Side-chain swaps in a nanobody against an Endozoicomonas helix-turn-helix protein

The target is a helix-turn-helix domain-containing protein from Endozoicomonas.

Target sequence: MDIEDLIIKGHLPSEVICTPKAFAQSLDISEHVVRHWMKQGLLPLFRIGRRVFINMLLLREQIAKGQNNIPLK

Starting nanobody, numbered sequentially along the chain: QVQLVESGGGLVQAGGSLRLSCAASGSLRSINSMGWYRQAPGKERELVAAIFSNGSTNYADSVKGRFTISRDNAKNTVYLQMNSLKPEDTAVYYCNFQDLYEDDDELLMEDYWGKGTPVTVSS

Computed backbone of the complex, before any changes:
């Protein structure tokens, strides 16, 4: 069961971790763009085994502290 | 196959300094992080320091202010400058590279580990 399925079924809220696909859908952008951002170290990551997710909890903390711009390089 | 080779360990008196190096052989494509872990006898392996692709760093509380991680991306090499060494720093130090890559429609992370370089800090 992937993490997005857990969120849909109410098992794991999306405010903790997020798949690249779900994150892209929420922003109405390509999943390839999100994966590129992840590989460039522009988004905080969370790892389960070999699978990689976006650490939404850390991302919200960064935004709340005024880190409102992710530099695209 | 990627292989990591550590160097720079050894015996040093308390208060002294050492500089560890770890170079990767083979082809790495998308390094997420480079880092150092250590394991003292009878203890579990613990993170010492890591440097991420965006340049940010993470240090164990026990080494903050004394150790500095740095890298040379052109040489796929990570360094650990260890100053003000204490007997408690005695351990085998391992380098770790995390390769973040795509396989089909999945984003995956693979760990590579060195064989370790022993560091002994005498009182």
């Amino acid at each position: 069961m992937d993490i997005e399925d857990l969120i849909i079924k109410g098992h794991l809220p999306s405010e903790v971790i997020c798949t690249p696909k779900a994150f892209a859908q929420s922003l109405d952008i390509s999943e390839h763009v999100v994966r590129h951002w992840m590989k460039q170290g522009l988004l905080p990551l969370f790892r389960i085994g070999r699978r990689v997710f976006i650490n939404m909890l850390l991302l919200r903390e960064q935004i709340a502290k005024g880190q409102n711009n992710i530099p695209l390089k | 196959q990627v292989q990591l080779v550590e160097s720079g360990g050894g015996l040093v008196q308390a208060g002294g300094s050492l500089r560890l190096s770890c170079a990767a052989s083979g082809s790495l494509r998308s390094i997420n992080s480079m880092g150092w872990y250590r394991q003292a006898p009878g203890k579990e392996r613990e993170l010492v320091a890591a440097i991420f692709s965006n340049g940010s760093t993470n240090y164990a509380d026990s080494v903050k202010g004394r150790f500095t991680i740095s890298r040379d991306n052109a040489k796929n090499t990570v360094y650990l400058q260890m100053n003000s060494l204490k007997p408690e720093d005695t351990a085998v130090y391992y380098c770790n590279f995390q390769d973040l890559y795509e396989d089909d429609d999945e984003l995956l992370m693979e760990d590579y580990w060195g064989k370790g370089t022993p560091v002994t800090v005498s009182s």

Every structure and change in binding described here is a computed prediction, not an experimental observation.

The first candidate makes three swaps in the starting nanobody, our initial template: arginine 29 to phenylalanine in CDR1, and glutamate 102 to aspartate and glutamate 110 to arginine in CDR3. Predicted affinity is about the same, so the template stays. Asp102 preserves the salt bridges to target Arg35 and Lys39, while position 29 makes no lasting contact either way. Arg110 gives up a salt bridge to target Arg50, which therefore seems dispensable.

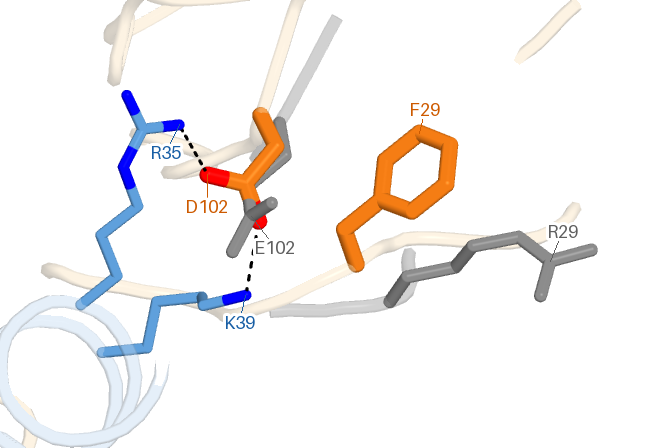
Glutamate 102 to aspartate and arginine 29 to phenylalanine, with old side chains gray, new ones orange, and target Arg35 and Lys39 blue. The close-ups each come from a single predicted structure, whose polar contacts are dashed; the description keeps to bonds found in a majority of the models.

Swapping tyrosine 101 to valine and leucine 108 to isoleucine, both in CDR3, leaves predicted affinity essentially unchanged. The tyrosine's hydrogen bond to target Arg50 disappears, but Ile108 rests against that arginine as leucine did. New contacts, including a salt bridge from binder Glu106 to target Arg51, may compensate.

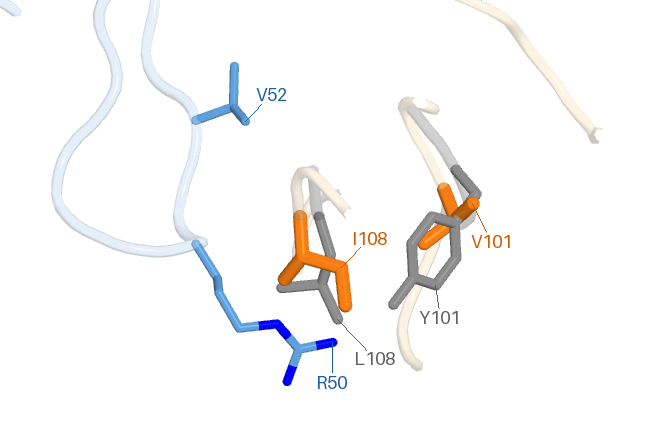
Leucine 108 to isoleucine and tyrosine 101 to valine, with target Arg50 and Val52.

With tyrosine 101 to phenylalanine, methionine 109 to proline and glutamate 110 to aspartate, predicted affinity decreases. No reliable bound structure emerges, so we reason from the template, where Met109 lies against target Arg47 and Val52 and shares a backbone hydrogen bond with target Arg50. Proline restricts the backbone and lacks an amide hydrogen, making it the likeliest cause.

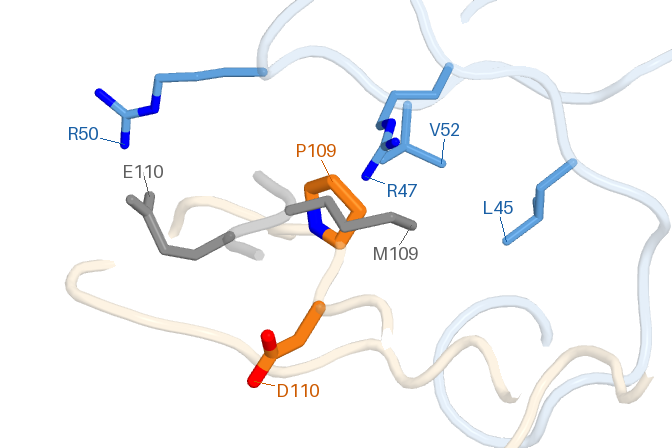
Methionine 109 to proline and glutamate 110 to aspartate, with target Arg47, Arg50 and Val52.

The next candidate combines phenylalanine 52 to glycine in CDR2 with leucine 108 to valine and methionine 109 to phenylalanine. Predicted affinity decreases, and the binder's placement becomes uncertain. Binder Phe52 has no stable target contact in this template, though it could support its own loop. A rigid ring may also fit poorly where flexible methionine met target Arg47 and Val52, but the effects cannot be separated.

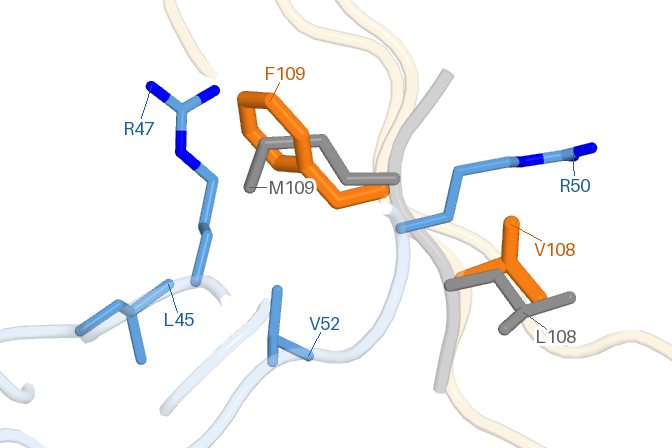
Methionine 109 to phenylalanine and leucine 108 to valine, with target Arg47, Arg50 and Val52.

Changing serine 53 to leucine in CDR2 makes little difference to predicted affinity. Serine only grazes target Lys39, Gln40 and Gly41, whereas leucine settles against Gln40. An added contact need not be a gain, and this swap is not kept.

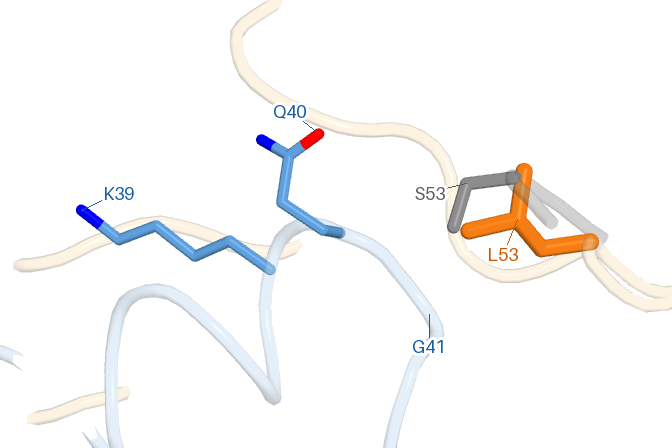
Serine 53 to leucine, with target Lys39, Gln40 and Gly41.

After a swap of glutamine 98 to arginine in CDR3, predicted affinity holds roughly steady. Glutamine hardly reaches target Arg47, and arginine finds no lasting partner, plausibly because the nearby target surface is also positive.

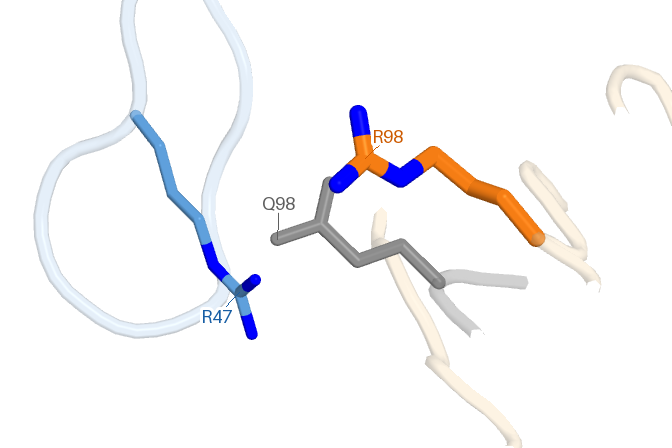
Glutamine 98 to arginine, with target Arg47.

Glutamate 102 to tyrosine, made alone, decreases predicted affinity and leaves no dependable model of the complex. The glutamate formed salt bridges with Arg35 and Lys39 on a target helix, which neutral tyrosine cannot replace. Since aspartate was tolerated, negative charge appears to matter here, although tyrosine's bulk may also hurt.

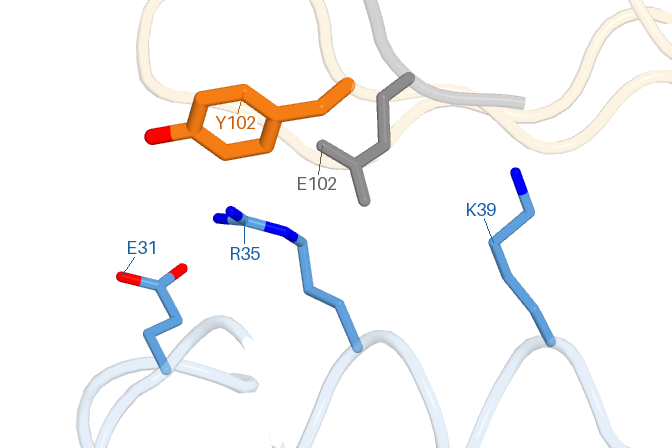
Glutamate 102 to tyrosine, with target Glu31, Arg35 and Lys39.

Another candidate carries glutamate 102 to glutamine, leucine 108 to aspartate and glutamate 110 to aspartate. Its predicted affinity decreases, with no well-defined binding arrangement. Glutamine removes the charge facing target Arg35 and Lys39, and Asp108 removes a hydrophobic surface that lay against target Arg50. Either loss could be responsible.

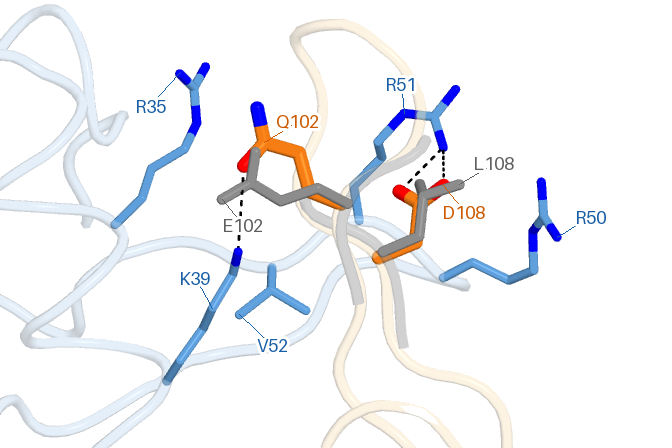
Leucine 108 to aspartate and glutamate 102 to glutamine, with target Arg35, Lys39 and Arg50.

Swapping glutamine 98 to tryptophan increases predicted affinity, and this candidate becomes the template. Where glutamine only brushed target Arg47, the large ring reaches Leu45 on a target strand. Covering that hydrophobic side chain, which Arg98 did not do, probably explains the gain. The interface also shifts: binder Asn32 now meets target Lys39, and binder Phe52 meets target Gln40 and Gly41, while the salt bridge from binder Glu110 is among the contacts lost.

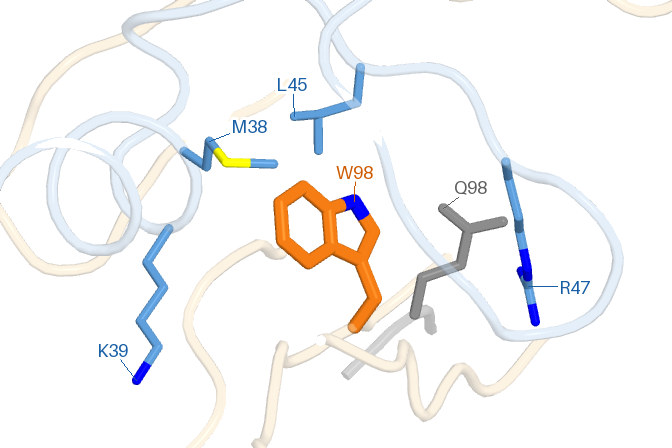
Glutamine 98 to tryptophan, with target Met38, Lys39, Leu45 and Arg47.

On the Trp98 template, serine 53 to leucine, leucine 100 to asparagine and glutamate 102 to isoleucine together decrease predicted affinity sharply. The complex cannot be modelled with confidence. In the template, Ser53 hydrogen-bonds to target Gln40, Leu100 nestles among target Met38, Lys39 and Val52, and Glu102 pairs with target Arg35. Each swap removes the chemistry behind one of these contacts, so all may contribute.

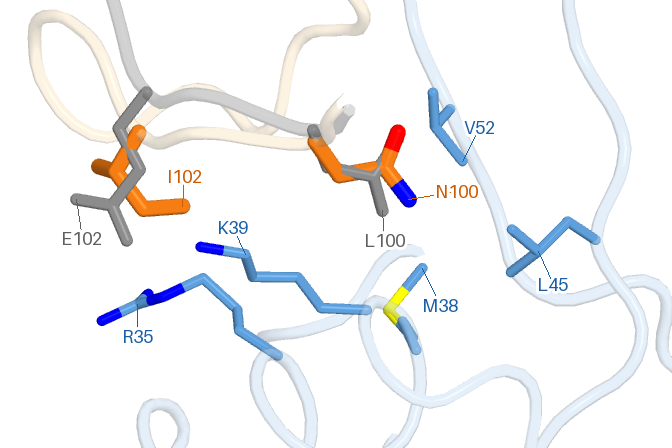
Leucine 100 to asparagine and glutamate 102 to isoleucine, with target Arg35, Met38, Lys39 and Val52.

Pairing phenylalanine 52 to glutamate with methionine 109 to aspartate brings a large decrease in predicted affinity, without a trustworthy bound structure. The ring covered target Gln40 and Gly41, and the methionine lay against target Arg47 and Val52. Even on an arginine-rich surface, acids seem to be poor substitutes for nonpolar packing.

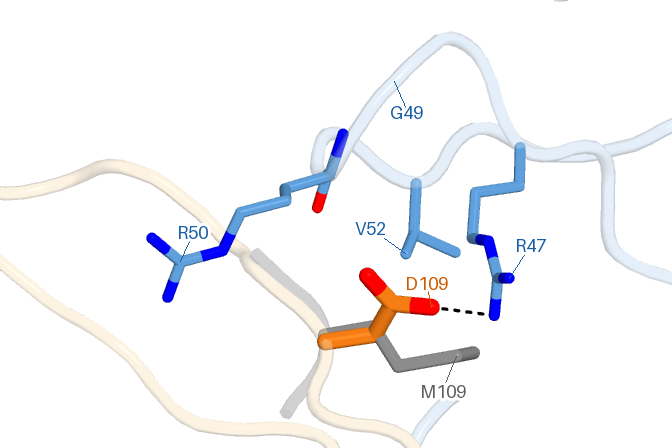
Methionine 109 to aspartate, with target Arg47, Arg50 and Val52.

With asparagine 32 to aspartate in CDR1 and leucine 108 to phenylalanine, predicted affinity increases greatly, and both swaps enter the template. Asp32 keeps the contact with target Lys39 and adds a salt bridge to it. Phe108 lies against target Arg50 and Arg51 as leucine did, and an aromatic face may suit arginines better. Binder Leu100 also gains a backbone hydrogen bond to target Lys39. Neither swap is tested alone, so the credit belongs to the pair.

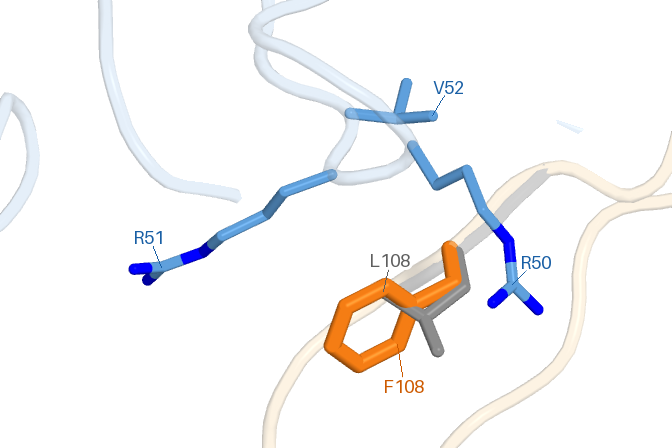
Leucine 108 to phenylalanine, with target Arg50, Arg51 and Val52.

Phenylalanine 52 to glycine, now on its own, decreases predicted affinity steeply. The ring rested on target Gln40 and Gly41, whereas glycine scarcely reaches Gln40. The salt bridge from binder Asp32 and the backbone hydrogen bond from binder Leu100, both to target Lys39, also vanish. This suggests that the ring helps position other loops as well as making its own contacts.

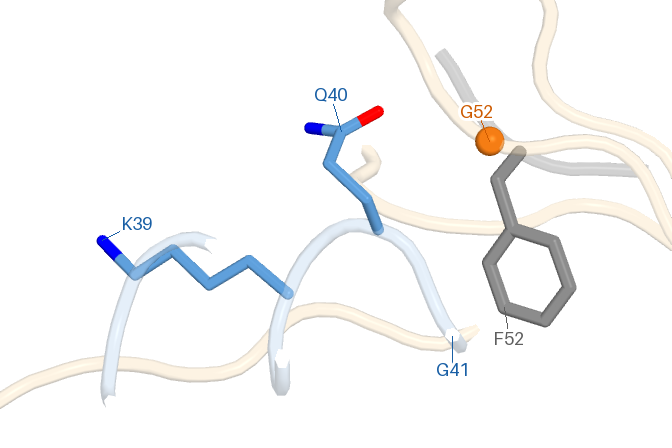
Phenylalanine 52 to glycine, with target Lys39, Gln40 and Gly41.

A candidate with leucine 100 to valine and glutamate 106 to alanine, both in CDR3, shows a large decrease in predicted affinity. The shorter Val100 still touches target Lys39 but no longer reaches target Met38. Ala106 stays against target Arg51 without the salt bridge. Lost reach and lost charge are both plausible causes.

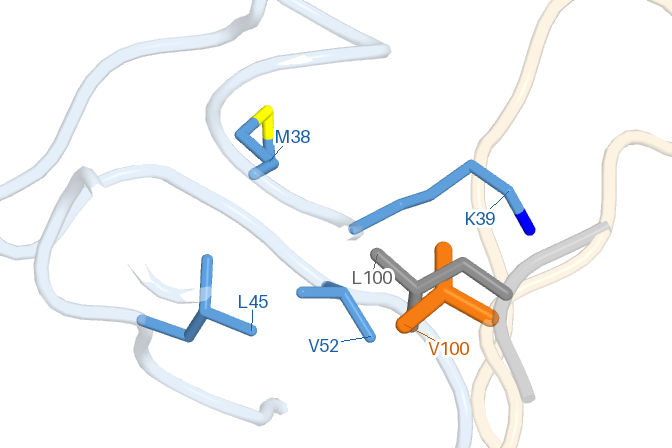
Leucine 100 to valine, with target Met38, Lys39, Leu45 and Val52.

Combining asparagine 54 to glycine and serine 56 to phenylalanine in CDR2 with leucine 107 to aspartate in CDR3 increases predicted affinity, and the template takes all three. Gly54 loses the side-chain contacts with target Gln40 but keeps the backbone hydrogen bond. Where serine only skimmed that glutamine, Phe56 spreads across target Gln40, Leu42 and Pro71. Asp107 trades contact with target Met38 for a salt bridge to target Arg35, retaining its backbone pairing with target Val52. The added packing and charge pairing may both help.

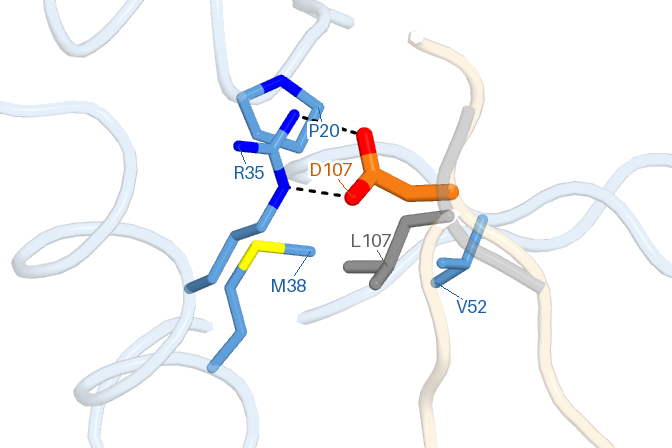
Leucine 107 to aspartate, with target Pro20, Arg35, Met38 and Val52.

When phenylalanine 52 to glutamate, aspartate 107 to leucine and phenylalanine 108 to glycine come together, predicted affinity decreases strongly and no convincing complex results. Leu107 cannot form the salt bridge to target Arg35, but it served in earlier templates. The likelier damage is the removal of the rings that met target Gln40 and Gly41 and target Arg50 and Arg51.

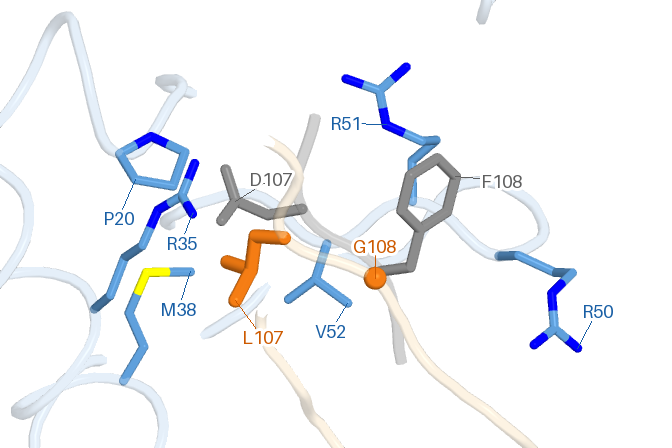
Aspartate 107 to leucine and phenylalanine 108 to glycine, with target Pro20, Arg35, Arg50 and Arg51.

The best design overall carries Asp32, Gly54, Phe56, Trp98, Asp107 and Phe108. Its predicted affinity is far above that of the starting nanobody, and its interface is modelled with confidence.

Final sequence: QVQLVESGGGLVQAGGSLRLSCAASGSLRSIDSMGWYRQAPGKERELVAAIFSGGFTNYADSVKGRFTISRDNAKNTVYLQMNSLKPEDTAVYYCNFWDLYEDDDEDFMEDYWGKGTPVTVSS

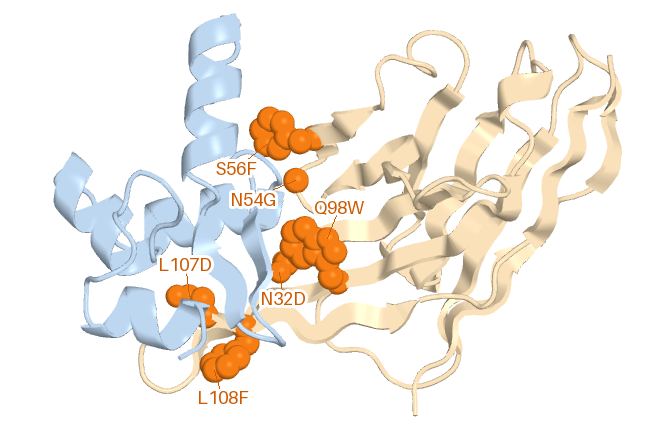
The whole final complex, with the target pale blue, the binder pale orange, and side chains that differ from the start as orange spheres.

Against this target, the predictions favor acids placed where they can pair with particular basic residues: binder position 32 with target Lys39, positions 102 and 107 with Arg35, position 106 with Arg51, and the untested position 111 with Arg47. They also favor large nonpolar side chains on the binder: Trp98 on target Leu45, Leu100 reaching target Met38, Phe52 and Phe56 around target Gln40, Phe108 against target Arg50 and Arg51, and Met109 against target Arg47. Single swaps support Trp98, Phe52 and Glu102, while the other preferences are inferred from combined swaps and modelled contacts.

Binder positions 29, 101 and 110 appear more forgiving. The predictions argue against removing the charge at 102, shrinking the main packing residues, or putting acids at 52, 108 or 109. They also suggest avoiding proline at 109, where CDR3 pairs its backbone with the target's.